A nanobody against a putative OsmC-like protein from Kutzneria

The target, a putative OsmC-like protein from Kutzneria, has the sequence: MTVSVQRVGEGRFVARTASGATVDVGGPGFSPVELLEAALAACAAMTAEQLITRRAGADSTFTVVATGAEAEHEVRGVDVAFDLPADEPLATVVPRAVARACKVSRTVEHGAPVAVHLRPE

The starting nanobody (VHH) has the sequence: QVQLQESGGGLVQAGGSLTLSCAVSGLTFSDAVMGWFRQAPGKEREFVAAIIVRVGFTYYTDSVKGRFTISRDNAKNTVFLQMNSLKPEDTAVYYCAARYPGGGWFLSARSDYAYWGQGTQVTVSS

Predicted complex (target, then binder):
Amino acid sequence: MTVSVQRVGEGRFVARTASGATVDVGGPGFSPVELLEAALAACAAMTAEQLITRRAGADSTFTVVATGAEAEHEVRGVDVAFDLPADEPLATVVPRAVARACKVSRTVEHGAPVAVHLRPE
Amino acid sequence: QVQLQESGGGLVQAGGSLTLSCAVSGLTFSDAVMGWFRQAPGKEREFVAAIIVRVGFTYYTDSVKGRFTISRDNAKNTVFLQMNSLKPEDTAVYYCAARYPGGGWFLSARSDYAYWGQGTQVTVSS
Repeated sequence: MTVSVQRVGEGRFVARTASGATVDVGGPGFSPVELLEAALAACAAMTAEQLITRRAGADSTFTVVATGAEAEHEVRGVDVAFDLPADEPLATVVPRAVARACKVSRTVEHGAPVAVHLRPE
Repeated sequence: QVQLQESGGGLVQAGGSLTLSCAVSGLTFSDAVMGWFRQAPGKEREFVAAIIVRVGFTYYTDSVKGRFTISRDNAKNTVFLQMNSLKPEDTAVYYCAARYPGGGWFLSARSDYAYWGQGTQVTVSS
């Protein structure tokens, strides 16, 4: 799976997936840190969706907020929080499901190497 | 060395208003999730409200929605709870609580908050 980000103007970029989904980046669009936060929030929300709706109903709404703790040169951690009552069983099963099934949160938590290449050919 | 200091509690007549403050030191306030909890005599400490300081996102328990407002002042490292339309059932010791990012998955989960103040008494007379 691959995402591209193309410059389309000064400080303006468009991210694209292979399936054609797009997101505006820069300016009024997402920042790179906001994209990282969105990936974590979405992963948590999608992983927990069925657990929540089975108890609160198919029409229930909820928000997952991901907030980065920034230092001068990096994001030092990301808080991911649901705006739901923390009643059992959800208080136990939601964190466990995200910890086991969310690749995004596991990758961020463990860290992964990032290589930057400028050599096309 | 994290310290949370509540103030602003007191006695108020039903229907009245009160503003609680919580001064925070020893942590990076802008990164915190801040909460207010309360404990009535003979009851467990229950969630009232939370704010994600960096973005201002708020969440409230149902019984206080529309009456209470949580807010913050980043310059003073202080979180507030504005309590309006107070009822006798709001009588409790109110605690300020804090956690760092990654401390938990629910804004309302008491066990996710690592740091606590000493509490301030709010008494609502009928």

The site comprises target strand residues between Thr63 and Ala69 and from Gly77 to Asp83, a loop from Leu84 to Ala86, and a helical face running from Glu88 to Val98. The nanobody's CDR2 lies across the strands. Its CDR3 pairs backbone to backbone with target Phe82, puts Trp105 and Phe106 against hydrophobic residues of strand, loop and helix, and makes a salt bridge from Arg99 to target Asp79.

All structures and outcomes here, whether gains, losses or no change, are computational predictions rather than measurements. All mutations are in the nanobody, and each variant is compared with the baseline, the best design up to that point. Numbering is sequential along each chain.

1. With lysine in place of Pro101 and methionine in place of Leu107, the variant is strongly disfavored by the calculation. In the baseline, Pro101 rests on target Ala69 and Asp79, while Leu107 lies over target Ala81 and Asp83 and bonds through its backbone to Phe82. The variant has no reliable pose, so its contacts cannot be read. Both new side chains are more flexible, which may loosen the fit.

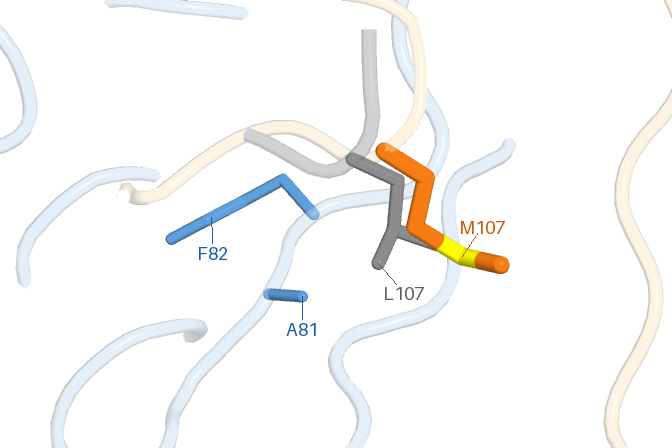
Methionine in place of Leu107 beside target Ala81 and Phe82, with the old side chain gray, the new one orange and target residues blue. Here and below, any dashes link polar atoms that lie close in one sampled model; the text follows the consensus of the predictions, so the two can differ.

2. Aspartate in place of Pro101, serine in place of Gly102 and methionine in place of Leu107 give what is expected to be a much weaker binder, again without a dependable pose. Asp101 would bring a negative charge close to target Asp79, and Ser102 adds a side chain where the glycine backbone hydrogen-bonds to that same residue. Any of the mutations could be responsible.

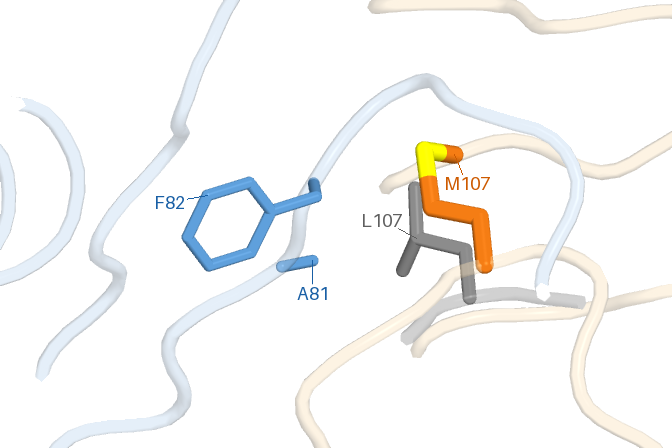
Methionine in place of Leu107, shown with target Ala81 and Phe82.

3. With phenylalanine in place of Pro101 and valine in place of Gly104, the modelled interface improves. Phe101 keeps the proline's partners and extends to target Thr67, Gly68 and Val78, as a flat ring can over small residues and exposed backbone. Val104 reaches target Val80, Phe82, Pro95 and Val98, where glycine made little contact, and CDR2 shifts some of its packing. The credit cannot be divided, and both mutations enter the baseline.

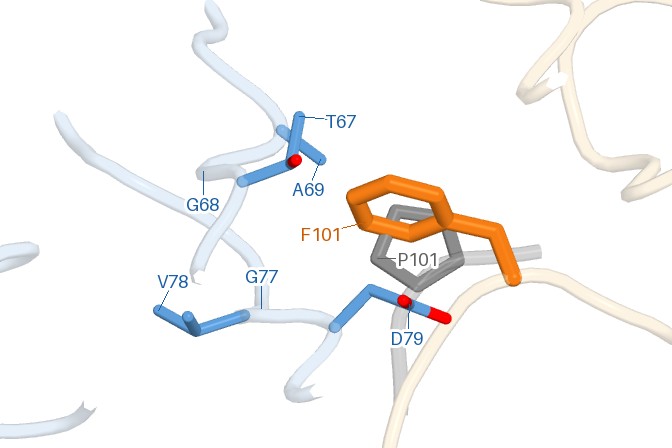
Phenylalanine in place of Pro101, with target Thr67 to Ala69 and Gly77 to Asp79.

4. Lysine in place of Gly102, together with glycine in place of Val104, is heavily disfavored by the calculation. No credible pose emerges. The valine's packing is removed, but the starting design docks with Gly104, so suspicion falls more on the lysine, which may crowd the backbone's approach to target Asp79.

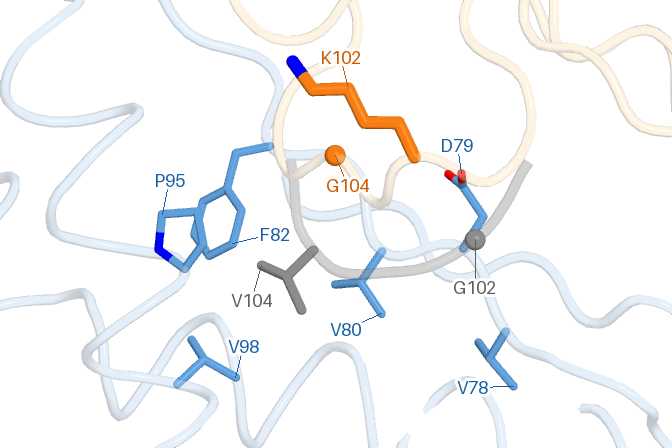
Glycine in place of Val104 and lysine in place of Gly102, laid onto the baseline pose near target Asp79, Val80, Phe82 and Pro95.

5. Glutamate in place of Ser108 and lysine in place of Ala109 are expected to make a far weaker binder. The complex cannot be modelled with confidence. Ser108 hydrogen-bonds to the backbone of target Leu84 and Ala86, a close fit that a long, charged glutamate probably cannot reproduce. Ala109 only grazes target Glu88 and Ala91, and any attraction between lysine and Glu88 fails to rescue the pair.

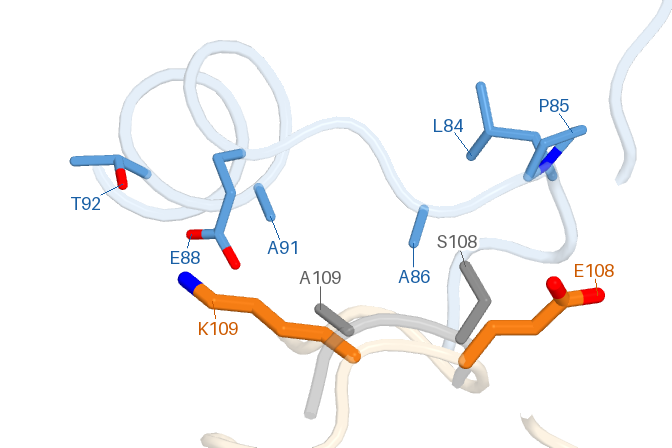
Glutamate in place of Ser108 and lysine in place of Ala109, beside target Leu84 to Ala86, Glu88 and Ala91.

6. With arginine in place of Phe101, leucine in place of Gly102 and proline in place of Ala109, the modelled interface deteriorates severely, leaving no trustworthy pose. The ring that covered the target strands is gone, position 102 again carries a side chain next to target Asp79, and proline restricts the CDR3 backbone. These possible costs cannot be separated.

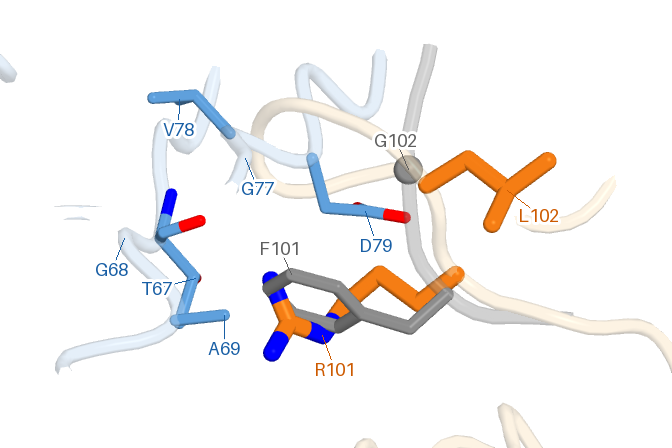
Arginine in place of Phe101 and leucine in place of Gly102, superposed on the baseline pose by target Thr67 to Ala69 and Gly77 to Asp79.

7. Arginine in place of Phe57 and leucine in place of Tyr59 are strongly disfavored by the calculation. Both baseline rings rest on target Val65, and Tyr59 also lies against target Asp83. Although arginine could in principle pair with that aspartate, no convincing pose results, suggesting that CDR2 benefits from broad, rigid side chains here.

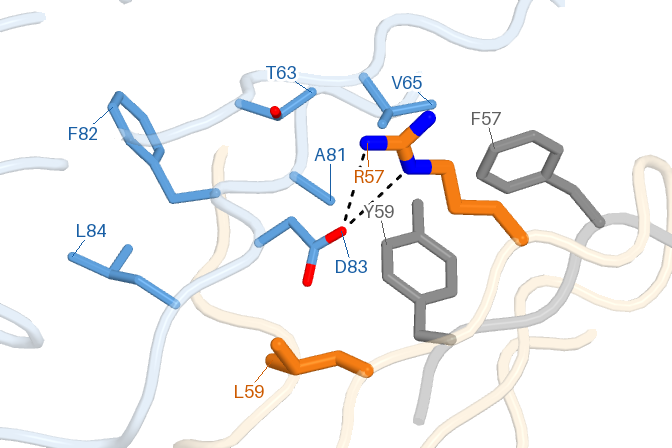
Leucine in place of Tyr59 and arginine in place of Phe57, near target Thr63, Val65, Asp83 and Leu84.

8. Tyrosine in place of Phe57, glycine in place of Val104 and methionine in place of Phe106 give what is expected to be a much stronger binder. Tyr57 stays on target Val65 and adds a hydrogen bond to target Asp83. Met106 meets the same target residues as phenylalanine, Phe82, Leu84, Leu90, Ala91 and Val94, perhaps adapting better to their shape. Nanobody Asp31 gains a salt bridge to target Arg76. The gain comes despite losing the valine's packing and the backbone bonds from nanobody Gly103 to target Val78 and Val80, so Val104 is evidently dispensable in this setting. All three mutations are carried forward, with none singled out as the cause.

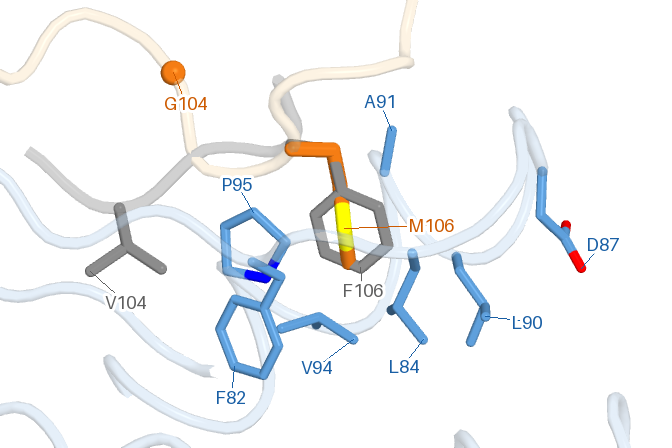
Methionine in place of Phe106 and glycine in place of Val104, with target Phe82, Leu84, Leu90, Ala91, Val94 and Pro95.

9. With lysine in place of Val33 and tyrosine in place of Phe101, the modelled interface deteriorates sharply. Tyr101 holds on to target Ala69 and Asp79 but loses Thr67, Gly68 and Val78, so the extra hydroxyl may prevent the ring from settling. Lys33 reaches target Ala81, a nonpolar partner for a charged residue, whereas valine hardly touched the target. The salt bridge from nanobody Asp31 also disappears.

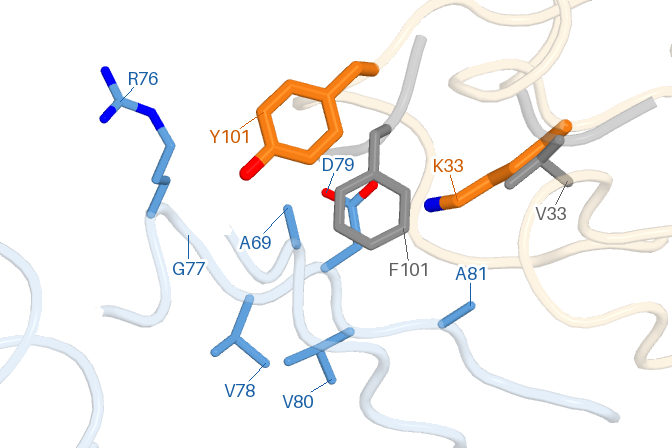
Tyrosine in place of Phe101 and lysine in place of Val33, with target Ala69 and Arg76 to Ala81.

10. Serine in place of Arg54 and arginine in place of Tyr100 are favored by the calculation. Arg54 packed on target Thr67 and Ala69 but sat near the like charge of target Arg76. Serine makes almost no contact, and relief of that repulsion may outweigh the lost packing and the loss of the nanobody's Asp31 salt bridge. Arg100, like the tyrosine, only brushes target Asp79, though a longer-range attraction is possible. Both mutations join the baseline.

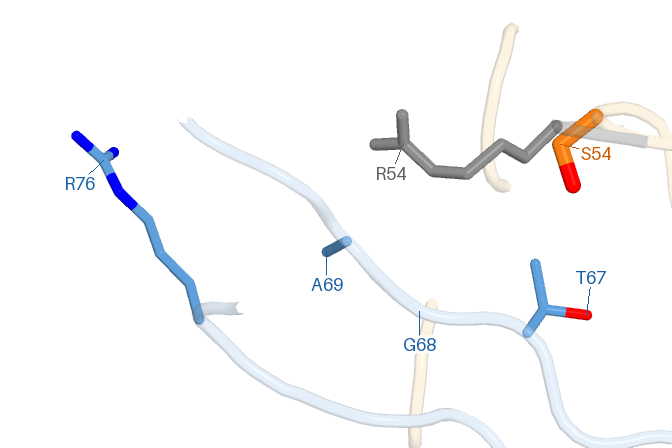
Serine in place of Arg54, near target Thr67, Gly68, Ala69 and Arg76.

11. Tyrosine in place of Ile52, tyrosine in place of Arg99 and asparagine in place of Gly102 are expected to weaken binding greatly. The pose is too uncertain to interpret. The mutations remove the salt bridge to target Asp79, alter the glycine that bonds to it, and enlarge the residue on target Val65. Disturbing both links to Asp79 at once is a plausible cause.

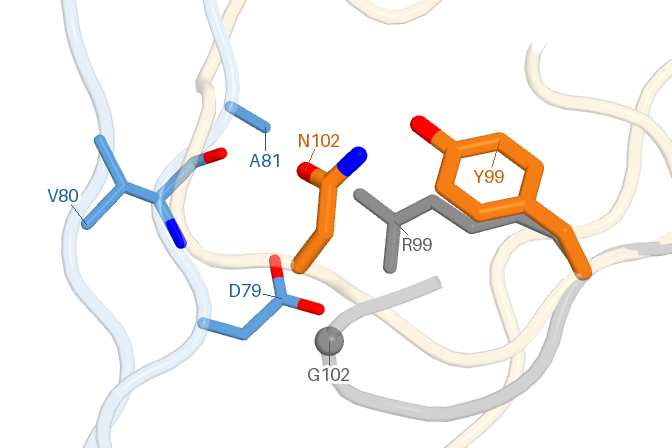
Asparagine in place of Gly102 and tyrosine in place of Arg99, overlaid on the baseline pose at target Asp79, Val80 and Ala81.

12. With histidine in place of Tyr59 and leucine in place of Met106, the modelled interface is essentially unchanged. His59 still packs on target Asp83 and bonds to the backbone of Leu84, trading packing on Leu84 for a bond to the Asp83 backbone. Leu106 keeps methionine's partners except target Val94, and nanobody Ser108 adds a bond to the backbone of target Pro85. A polar ring and an aliphatic side chain thus seem acceptable together, but the baseline stays as it is.

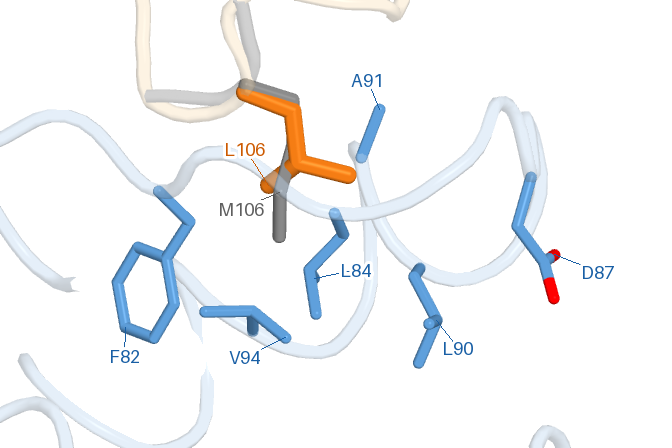
Leucine in place of Met106, among target Phe82, Leu84, Leu90, Ala91 and Val94.

13. Isoleucine in place of Trp105, with phenylalanine in place of Met106, is disfavored by the calculation. Ile105 preserves the backbone bond to target Phe82 and packs on Phe82 and Pro95, but no longer reaches Val80 or Val98. Phe106 matches methionine's contacts. The smaller side chain at 105 is the visible loss, although the return to phenylalanine may also cost something.

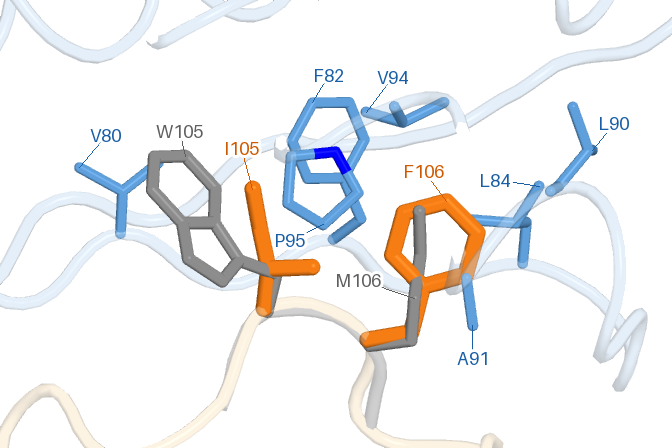
Phenylalanine in place of Met106 and isoleucine in place of Trp105, with target Val80, Phe82, Leu90, Val94 and Pro95.

14. Leucine in place of Gly103, alanine in place of Gly104 and isoleucine in place of Leu107 yield what is expected to be a much weaker binder. Yet CDR3 gains contacts. Leu103 meets target Val80 and Glu109, Ala104 bonds to the target Val80 backbone and touches Pro95 and Val98, and Ile107 adds packing on target Phe82. In CDR2, however, Ile52 leaves target Val65 and Tyr57 loses its hold on target Asp83. The bulkier CDR3 may displace CDR2, though the contacts explain so large a drop only in part.

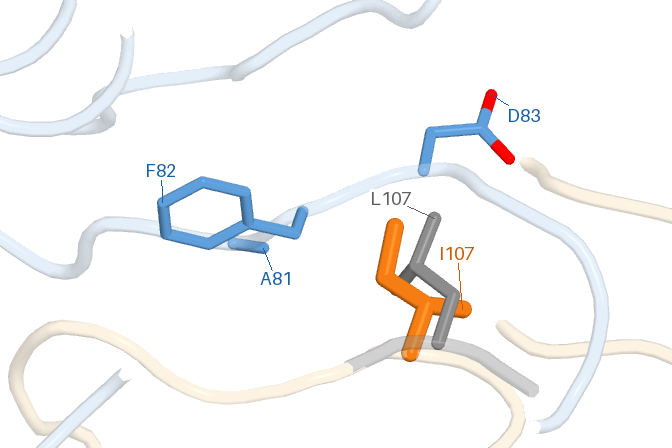
Isoleucine in place of Leu107, beside target Ala81, Phe82 and Asp83.

15. With tyrosine in place of both Ile52 and Met106, the modelled interface deteriorates badly. Tyr52 abandons target Val65 for Thr67 and Asp79, hydrogen-bonding to the latter. Tyr106 bonds to the backbone of target Pro85 but loses Phe82 and Val94, and nanobody Trp105 also loses its packing on Phe82. The new polar contacts appear to be poor compensation for the hydrophobic ones given up.

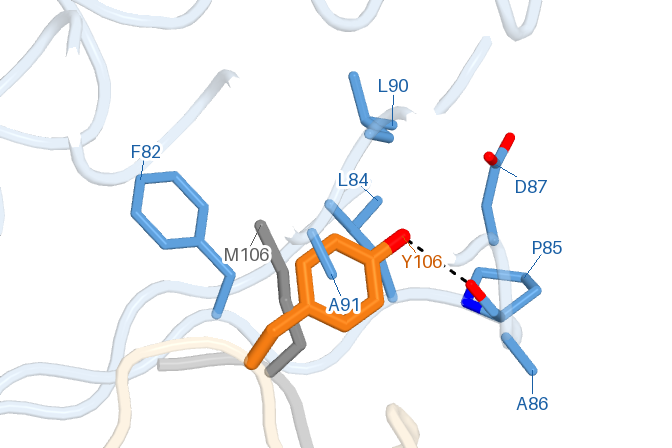
Tyrosine in place of Met106, with target Phe82, Leu84 to Asp87, Leu90 and Ala91.

16. Tyrosine in place of Phe101, isoleucine in place of Leu107 and arginine in place of Ala109 are heavily disfavored by the calculation, and the docking becomes unreliable. Phe101 had covered target Ala69 and Gly77 to Asp79, where a hydroxyl may fit poorly, and Ile107 puts a branch next to the backbone that pairs with target Phe82. Both appeared in earlier disfavored variants, but neither has been tested alone, and the bulky arginine may contribute.

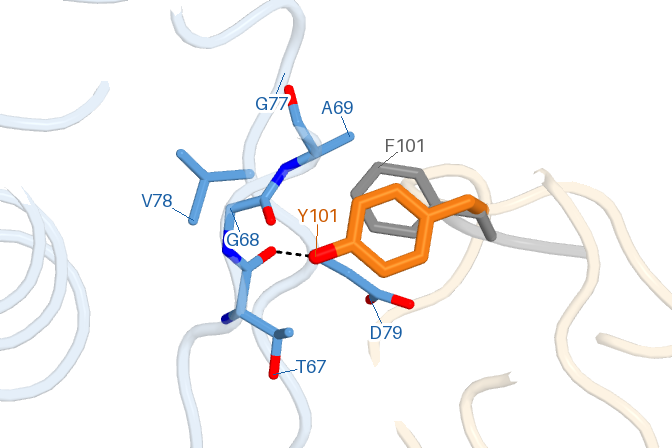
Tyrosine in place of Phe101, near target Thr67 to Ala69 and Gly77 to Asp79.

17. Glycine in place of Ser54, glutamate in place of Trp105 and isoleucine in place of Arg110 are expected to leave a far weaker binder. No well-defined pose is found. Ser54 has little contact to lose, while Arg110 packs on target Glu88 and bonds to it through the backbone. The likeliest problem is glutamate, which would put a charge against nonpolar target Val80, Phe82, Pro95 and Val98.

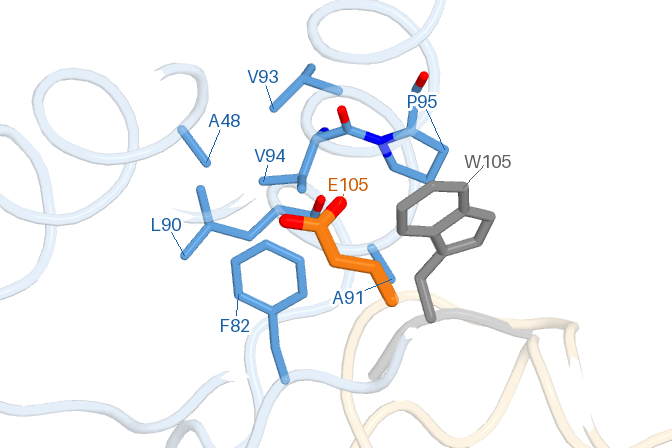
Glutamate in place of Trp105, set on the baseline pose near target Phe82, Leu90, Val94 and Pro95.

18. With glutamine in place of Tyr57 and lysine in place of Tyr59, the modelled interface deteriorates drastically, and the nanobody has no secure placement. The tyrosines together cover target Thr63, Val65, Asp83 and Leu84, with hydrogen bonds to Asp83 and the Leu84 backbone. Their replacements can donate hydrogen bonds too, so, as in variant 7, the missing rings are the probable cause.

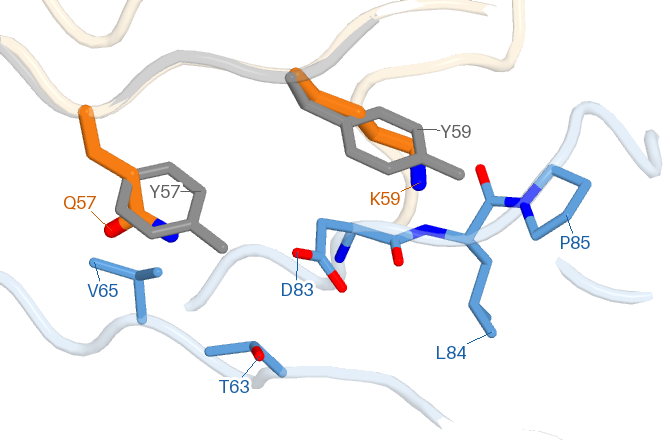
Glutamine in place of Tyr57 and lysine in place of Tyr59, placed on the baseline pose by target Thr63, Val65, Asp83 and Leu84.

The best design overall is variant 10, which has a confidently modelled interface and is expected to bind much more strongly than the starting nanobody. It differs from the start by Ser54, Tyr57, Arg100, Phe101 and Met106, and its sequence is: QVQLQESGGGLVQAGGSLTLSCAVSGLTFSDAVMGWFRQAPGKEREFVAAIIVSVGYTYYTDSVKGRFTISRDNAKNTVFLQMNSLKPEDTAVYYCAARRFGGGWMLSARSDYAYWGQGTQVTVSS

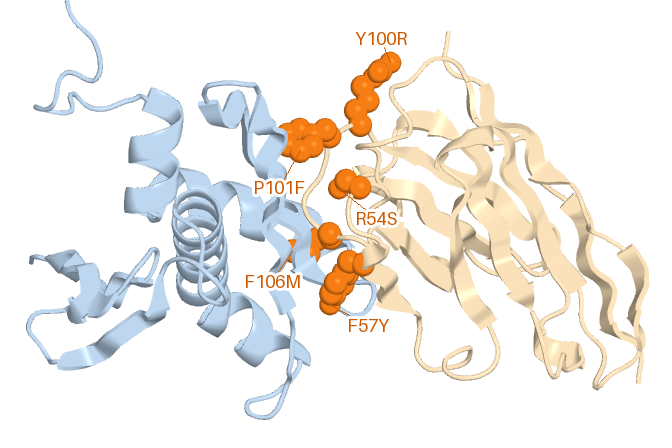
The final complex, with the target pale blue, the nanobody pale orange and the side chains that differ from the start as orange spheres.

Because the mutations came in groups, preferences at single positions remain inferences. The predictions favor a CDR3 that pairs with the target's Phe82 backbone and covers the neighboring hydrophobic surface. That means tryptophan at nanobody position 105, a nonpolar residue such as methionine or leucine at 106, and leucine at 107. Around target Asp79 they favor Arg99 for the salt bridge, phenylalanine at 101 and glycine at 102, where every variant with a replacement lost its pose. Nanobody Ser108 bonds to the target loop backbone, Ala109 stays small, and Arg110 and Ser111 engage target Glu88.

In CDR2, the predictions favor Ile52 on target Val65 and rings able to hydrogen-bond around target Asp83 and Leu84, with tyrosine at 57 and tyrosine or histidine at 59. A small, uncharged residue at 54 appears to suit the neighborhood of target Arg76. They argue against charge or reduced bulk at 105, tyrosine at 52, 101 or 106, removing both CDR2 rings, and adding contacts in one loop at the expense of the other.